# Fitting a nanobody to a charged helical surface

Helices covered in lysine, aspartate and other polar side chains make an awkward binding site. Water already satisfies these groups, so a binder must replace the hydrogen bonds it displaces while finding enough nonpolar surface to bury. That is the problem posed by our target, a coiled coil domain-containing protein from an unclassified Planctomycetota bacterium.

Target sequence: MAQQKEKYQKDAESTLDYLRNKIEDLQAKAEQAGTDTKARYNEIIEGLRKKQGEAQEKLNDLKSKSADAWEDVKSGMDAALENLKNSYSDAVSHFKSFSHEHEDGR

Starting nanobody: EVQLQASGGGLVQAGGSLRLSCAASRSLFSFLDVGWYRQAPGKQRELVASITSDGITDYPDSVKGRFAISRDNAENTVYLQMNSLKPEDTAVYYCNTEGPGREQFWGQGTQVTVSS

The two are predicted to dock like this:
């Protein structure tokens, strides 16, 4: 009944919190970059924050549903989390590329 | 909460190999970073391998080249391959999910004993 929803909801919420922390770590790295690199990093982070917001909306929808209606929104929550994770992984690759480019003293 | 189960320990002679497994009952485990730790009697727990959700690994010098961590996200399982084992590797081995300092979940450990 409500136990399956509450367990998934808790797992999804902690997963979103975990991904938010990873994005905050990227933002901290961006704050240490030079002006041009920081602007590029902030554009990437803004995209991640938008997807984070989409995932938060799905979580809020999940929280508002009864135990017998929550499965209608579960697949959307799964998809939002996967999309955020994939976008985060892609962003990390870009940060490595920019960081390597600027480590040569520029 | 995340329930992690480490298994695969045992008694092995120095120079031998063991493969440990860490299984999780949590949904969405593929999103989490995982670490292997060990604790010998009277010592503090120490990290011996880590793997990120996207597969990046790291090791302390004491085990680098001898231990290899890997993950199978379809099976919700993380592995630790331990080669060229030494008596000083004797410990209880634990797996853990490690977020950026926010979420830490521990499983039961598995005993590894390396005889000389």
């Amino acid at each position: 009944m409500a136990q399956q929803k509450e367990k998934y909801q808790k797992d999804a919420e902690s997963t979103l919190d975990y991904l938010r922390n990873k994005i905050e770590d990227l933002q901290a790295k961006a704050e240490q970059a030079g002006t041009d690199t920081k602007a590029r990093y902030n554009e990437i982070i803004e995209g991640l924050r938008k997807k984070q917001g989409e995932a938060q909306e799905k979580l809020n929808d999940l929280k508002s549903k009864s135990a017998d209606a929550w499965e209608d929104v579960k697949s959307g929550m799964d998809a939002a989390l996967e999309n955020l994770k994939n976008s985060y992984s892609d962003a990390v690759s870009h940060f490595k590329s920019f960081s390597h480019e600027h480590e040569d003293g520029r | 909460e995340v329930q992690l189960q480490a298994s695969g320990g045992g008694l092995v002679q120095a120079g031998g190999s063991l493969r440990l497994s860490c299984a999780a009952s949590r949904s969405l485990f593929s999103f989490l970073d995982v670490g292997w730790y060990r604790q010998a009697p009277g010592k503090q727990r120490e990290l011996v391998a880590s793997i990120t959700s996207d597969g990046i690994t790291d090791y302390p010098d004491s085990v680098k080249g001898r231990f290899a961590i890997s993950r199978d996200n379809a099976e919700n399982t993380v592995y630790l391959q331990m080669n060229s084992l030494k008596p000083e590797d004797t410990a209880v081995y634990y797996c853990n999910t490690e977020g950026p300092g926010r979420e830490q979940f521990w499983g039961q450990g598995t005993q590894v004993t390396v005889s000389s």

All structures and binding outcomes here are computed, not measured. Residues are numbered sequentially along each chain, without an antibody numbering scheme.

The nanobody starts with its first binding loop, CDR1, stretched from target Asp11 to Lys22 and across to Lys85, while CDR3 reaches target Asn21 and Glu24. Each design makes substitutions in the parent sequence, meaning the best one so far, and is compared with it.

## Design 1: D54G

The D54G variant is predicted to be an improved binder. In CDR2, Asp54 only grazes target Ser89, whereas Gly54 hydrogen-bonds to it through the backbone. Binder Thr52 and Ser53 also settle against target Val92 and Lys85, though binder Arg26 loses contacts. Removing the side chain may let the loop approach more closely. This becomes the parent sequence.

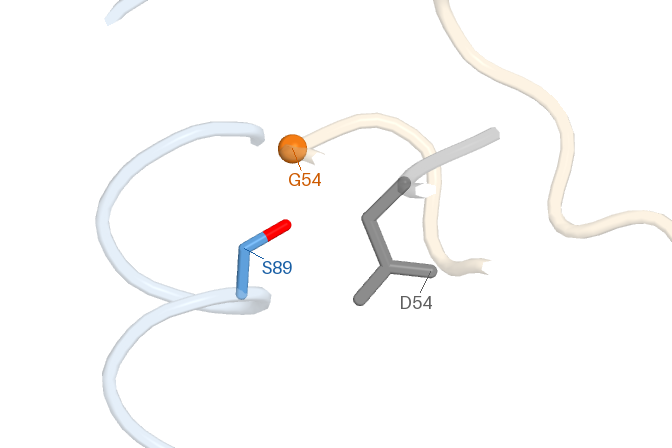
D54G beside target Ser89, with the old side chain in gray, the new in orange and target residues in blue. Throughout, dashed lines are the polar contacts of just the one model drawn; some don't hold up in repeat predictions, and the text doesn't count them.

## Design 2: F31D, P100H, R102T

Given F31D, P100H and R102T, the variant is expected to fall far short of the parent sequence, and it has no reliable pose. In the parent, Phe31 covers target Thr15, Leu81 and Lys85, Pro100 rests on target Ser14, and Arg102 forms salt bridges with target Glu24 and Asp25. Placing a carboxylate beside leucine while removing those salt bridges may be too costly.

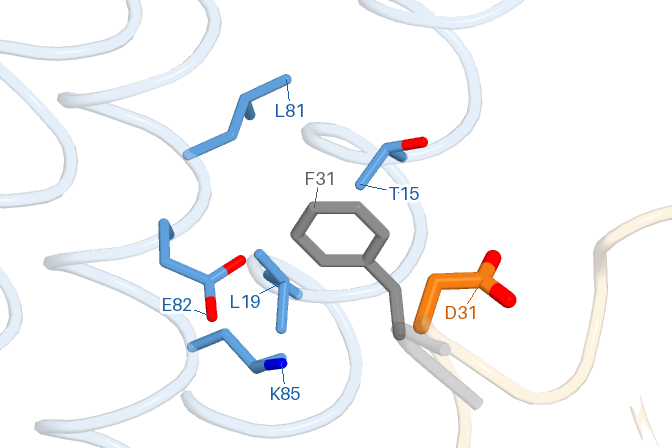
F31D laid onto the earlier pose, near target Thr15, Leu19, Leu81, Glu82 and Lys85.

## Design 3: D33R, D58M, P100S

With D33R, D58M and P100S, the complex is predicted to form far less readily, and the nanobody cannot be placed with confidence. Binder Asp58 hardly reaches target Lys96, but Asp33 pairs with target Lys22. Arginine would turn that attraction into repulsion, making D33R a plausible culprit among the three.

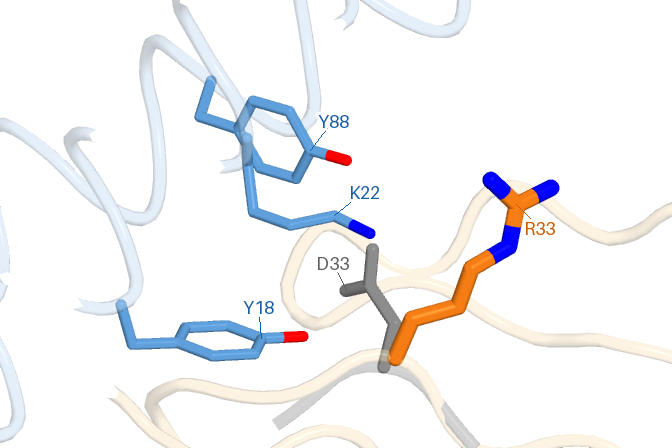
D33R laid onto the earlier pose, near target Tyr18, Lys22 and Tyr88.

## Design 4: L28F, L32F, T52D, D58E

If we introduce L28F, L32F, T52D and D58E, we see tighter predicted binding. In CDR1, Leu28 touches only target Asp11, while Phe28 also spans Tyr8, Ala12, Thr15 and Leu81. Binder Phe32 keeps the leucine's contact with target Tyr18 and adds Thr15. In CDR2, position 52 lets go of target Val92, and neither new acid holds a lasting contact. The rings probably help by burying more nonpolar surface. All four substitutions carry forward.

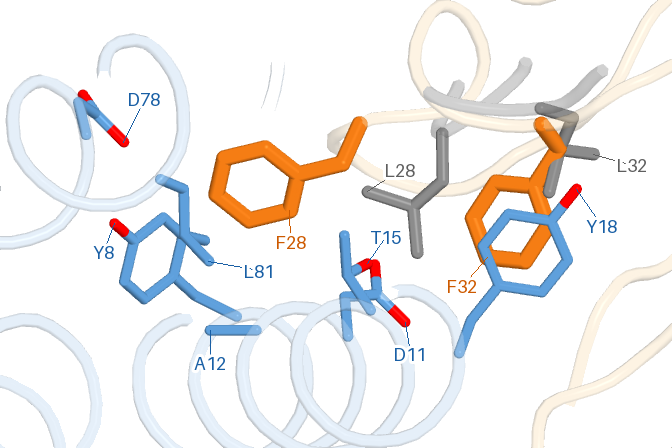
L28F and L32F among target Tyr8, Asp11, Ala12, Thr15, Tyr18 and Leu81.

## Design 5: S53K, E98F, G101T

The S53K, E98F and G101T variant is predicted to bind much more loosely than its parent. Binder Ser53 brushes target Lys85 and Ser89, but Lys53 ends up near the like charge of target Lys22. In CDR3, Phe98 loses the glutamate's faint contact with target Tyr18, and Thr101, like the glycine, only skims target Asn21. The pose shifts, possibly through repulsion, and binder Asp33 and Pro100 lose their backbone hydrogen bonds.

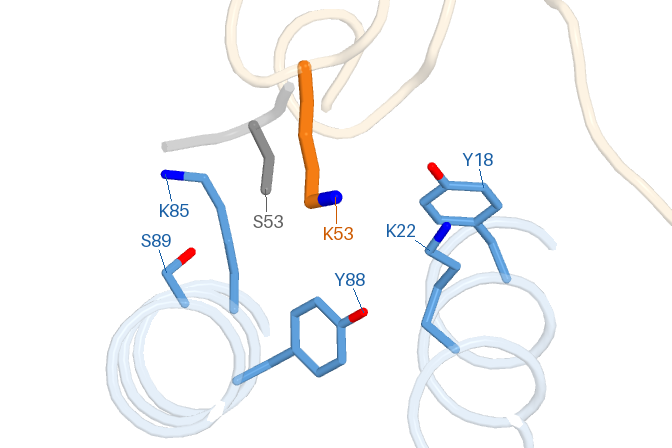
S53K with target Tyr18, Lys22, Lys85, Tyr88 and Ser89.

## Design 6: F28L, D52W, G99M, P100R

With F28L, D52W, G99M and P100R, predicted affinity sinks far below the parent's. Binder Leu28 no longer reaches target Thr15 or Leu81. Arg100 gives up the proline's fit against target Ser14 and Tyr18 and its backbone bond to Asn21. The bulkier Trp52 and Met99 only graze the target, apparently offering little in return.

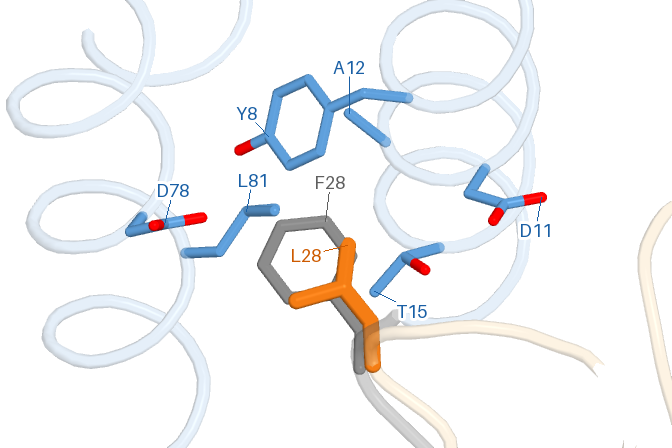
F28L with target Tyr8, Asp11, Ala12, Thr15 and Leu81.

## Design 7: F28L, F32L

The F28L and F32L variant is predicted to be a severely impaired binder, without a dependable pose. It removes both rings that flank target Thr15, which suggests that the parent relies on them. Earlier sequences dock with these same leucines, however, so lost contacts do not fully explain the size of the drop.

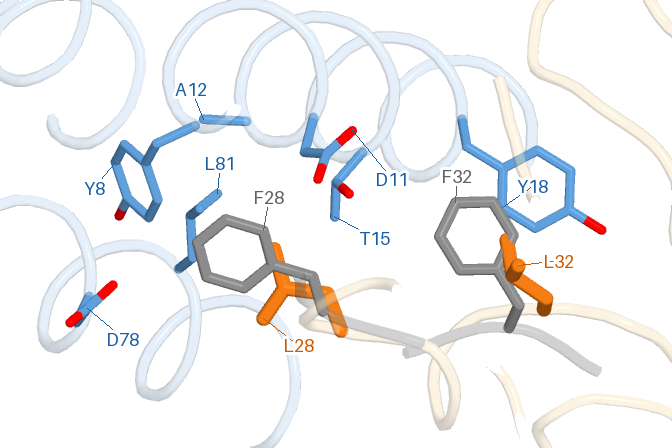
F28L and F32L with target Tyr8, Ala12, Thr15, Tyr18 and Leu81.

## Design 8: D33Y, P100N, G101P

Given D33Y, P100N and G101P, the variant is expected to roughly equal the parent sequence. Binder Tyr33 keeps the backbone bond to target Tyr18 but loses the salt bridge to Lys22, and positions 100 and 101 disengage. New contacts from binder Phe28 to target Asp78, and from binder Ser53 to target Tyr88 and Ser89, may compensate. The parent stays.

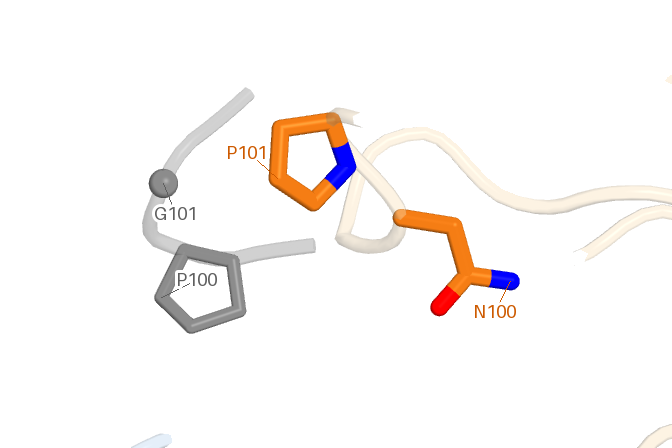
P100N and G101P, with the old binder laid onto the new pose and no target residue close enough to draw.

## Design 9: F32K, S53R

With F32K and S53R, the modelled complex forms far less readily, and no convincing pose emerges. Lysine replaces the ring lying against target Thr15 and Tyr18, while arginine replaces a small serine near target Lys85. Both add positive charge facing a lysine-rich surface, a likely mismatch.

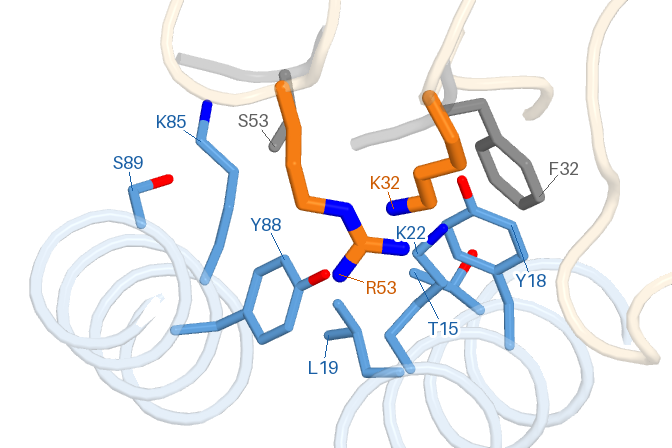
F32K and S53R laid onto the earlier pose, near target Thr15, Tyr18, Lys22, Lys85 and Tyr88.

## Design 10: S27Y, F28A, F32Y, D33S

If we introduce S27Y, F28A, F32Y and D33S, predicted binding becomes far looser and the pose is uncertain. Much of CDR1's grip changes at once: the serine against target Asp11, both phenylalanines and the acid paired with target Lys22. Alanine is presumably too short to cover the patch under Phe28, but the blame cannot be apportioned.

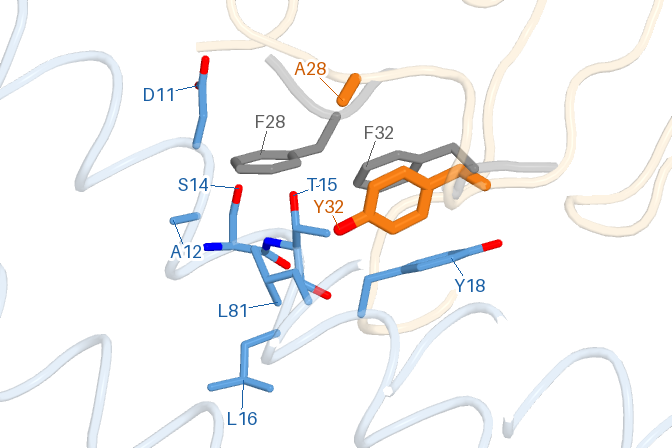
F28A and F32Y laid onto the earlier pose, near target Asp11, Ala12, Thr15, Tyr18 and Leu81.

## Design 11: F28L

With F28L alone, the nanobody is predicted to bind more loosely than its parent. Leucine retains target Tyr8, Asp11 and Ala12 but misses Thr15 and Leu81, and nearby binder Ser27 and Phe31 each lose some packing. This isolates the ring's contribution, which seems to lie in spanning both parts of the site.

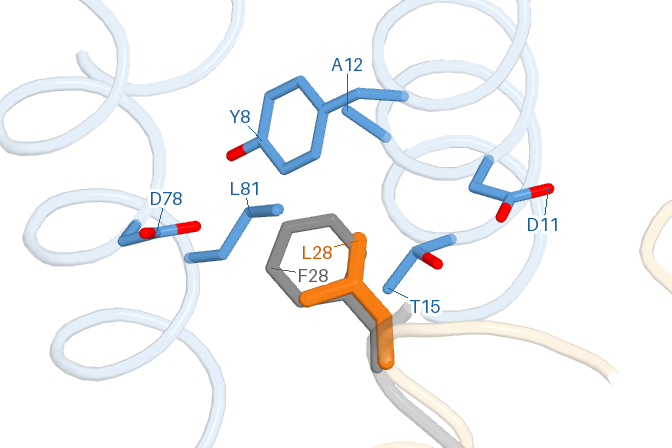
F28L beside target Tyr8, Asp11, Ala12, Thr15 and Leu81.

## Design 12: F28G

The F28G variant's predicted affinity falls far below the parent's. Of the patch under the ring, glycine retains only a trace of contact with target Thr15. Even distant binder Arg102 loses its salt bridge to target Glu24. The trend from phenylalanine through leucine to glycine suggests that position 28 anchors the interface through nonpolar bulk.

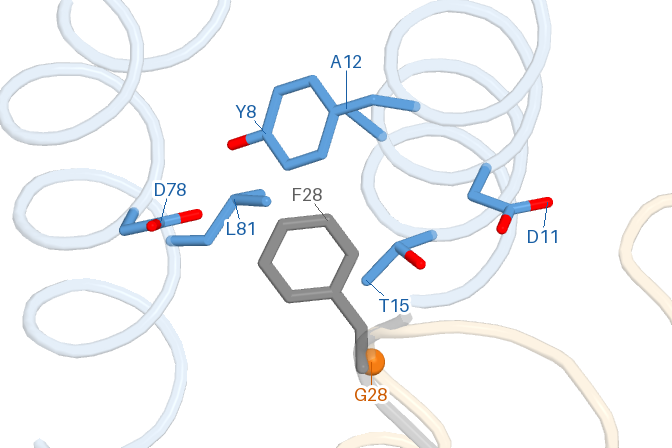
F28G beside target Tyr8, Asp11, Ala12, Thr15 and Leu81.

## Design 13: S53V, R102Y

The S53V and R102Y variant is predicted to be a stronger binder. Where Ser53 makes only glancing contact, valine nestles against target Lys85 and Tyr88. Tyr102 gives up the arginine's salt bridges but lies along target Tyr18, Asn21, Lys22 and Asp25, hydrogen-bonding to Asp25 and the helix backbone. Binder Glu98 also bonds to target Tyr18. Both substitutions add packing, the likely source of the gain, and both carry forward.

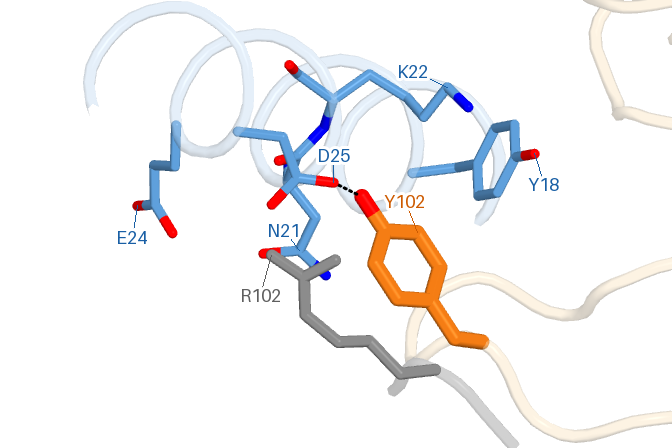
R102Y with target Tyr18, Asn21, Lys22, Glu24 and Asp25.

## Design 14: S27Y, S30E, V53I, P100W

Given S27Y, S30E, V53I and P100W, the variant is expected to trail its parent badly, with no trustworthy pose. In the parent, Ser27 and Ser30 hydrogen-bond to target Asp11 and Lys85, Val53 meets target Tyr88, and Pro100 fits against target Ser14, Asp17 and Tyr18. Every replacement is larger, so crowding is a reasonable guess.

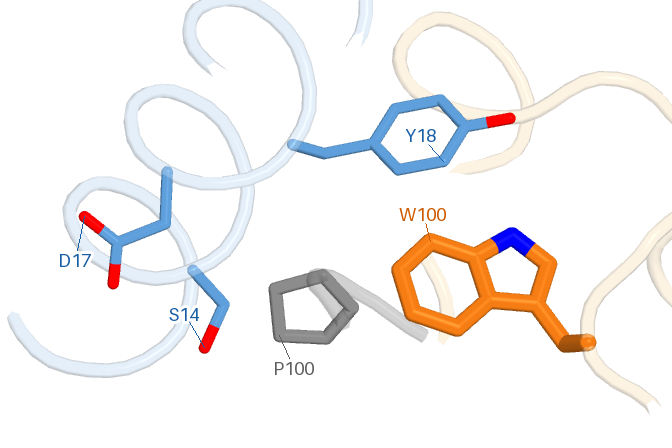
P100W laid onto the earlier pose, near target Ser14, Asp17 and Tyr18.

## Design 15: S27R, E98Q, P100R, Y102S

With S27R, E98Q, P100R and Y102S, the complex is predicted to form about as readily as before. Ser102 abandons the tyrosine's contacts, but Arg100 takes up salt bridges with target Glu24 and Asp25. Arg27 trades the serine's hydrogen bonds for a salt bridge with target Asp11, and Gln98 holds target Tyr18 through its backbone. New charge pairs seem to offset lost packing, and the parent stays.

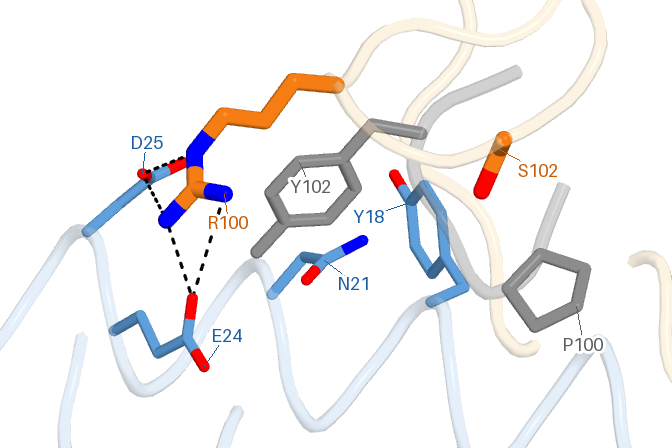
P100R and Y102S, with the old binder laid onto the new pose, near target Tyr18, Asn21, Glu24 and Asp25.

## Design 16: F31S, D52E, P100S

If we introduce F31S, D52E and P100S, the modelled binding tightens. Ser31 keeps only target Lys85 from the phenylalanine's broad footprint, Glu52 stays unengaged, and Ser100 preserves the proline's contacts. Elsewhere, binder Val53 gains a backbone bond to target Ser89 and binder Ile56 meets target Val92. A better-seated CDR2 may contribute, but the contacts at the changed positions do not explain the gain. This becomes the parent sequence.

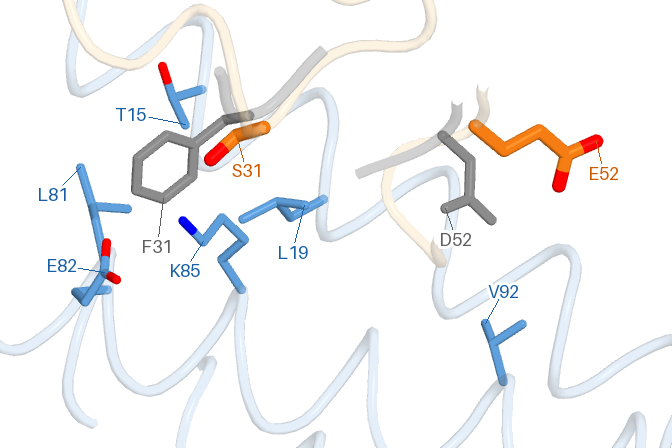
F31S and D52E with target Thr15, Leu19, Leu81, Lys85 and Val92.

## Design 17: G99S, Y102L

The G99S and Y102L variant is expected to be a far looser binder than its parent. Leu102 keeps only target Tyr18, losing the tyrosine's contacts with Asn21, Lys22 and Asp25. Ser99 loses the glycine's light touch on target Tyr18, and binder Glu98 releases that residue too. Unlike design 15, nothing in CDR3 appears to make up for the missing tyrosine.

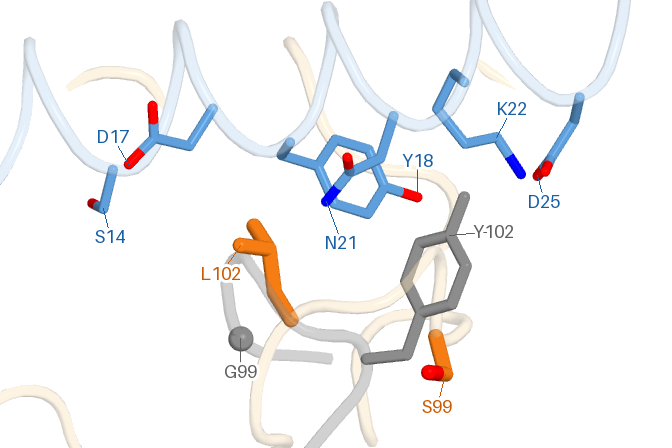
Y102L and G99S with target Ser14, Asp17, Tyr18, Asn21, Lys22 and Asp25.

## Design 18: S30D

The S30D variant's predicted affinity stays about level with the parent's. The serine's hydrogen bond to target Lys85 becomes a salt bridge, but the new carboxylate also sits near target Glu82. Attraction and repulsion may cancel, and the parent stays.

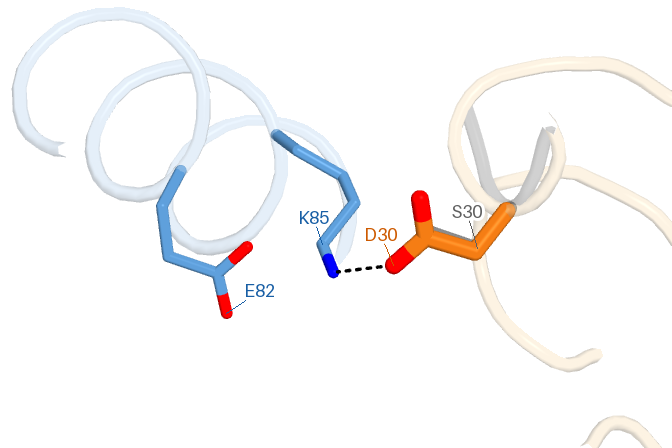
S30D with target Glu82 and Lys85.

## What this target wants

The best sequence is design 16, which has a confidently modelled interface and is predicted to bind far better than the start. It carries L28F, F31S, L32F, T52E, S53V, D54G, D58E, P100S and R102Y.

Final nanobody: EVQLQASGGGLVQAGGSLRLSCAASRSFFSSFDVGWYRQAPGKQRELVASIEVGGITEYPDSVKGRFAISRDNAENTVYLQMNSLKPEDTAVYYCNTEGSGYEQFWGQGTQVTVSS

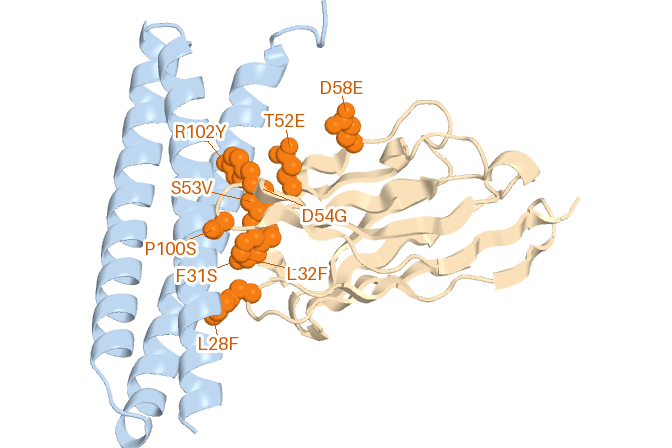
The final complex, with the target in pale blue, the binder in pale orange and side chains that differ from the start as orange spheres.

The predictions most clearly favor a large aromatic at binder position 28, spanning target Tyr8, Ala12, Thr15 and Leu81. Glycine at binder position 54 also helps when tested alone. With less direct evidence, they favor phenylalanine at 32 against target Thr15 and Tyr18, valine at 53 against target Tyr88, and tyrosine at 102 along target Tyr18 to Asp25, unless another residue takes over there.

Small polar side chains suit binder positions 27, 30, 31 and 100. Binder Asp33 complements target Lys22, although its salt bridge can be traded for other contacts, and binder Glu98 supplies a hydrogen bond to target Tyr18.

The predictions argue against shrinking position 28 or enlarging several closely fitting residues at once. Positive charge at binder positions 32, 33 or 53, near the target's lysines, appears only in designs that fare much worse, though never as a lone substitution. New salt bridges do not reliably pay off here, and the predictions favor broad nonpolar contact bordered by hydrogen bonds.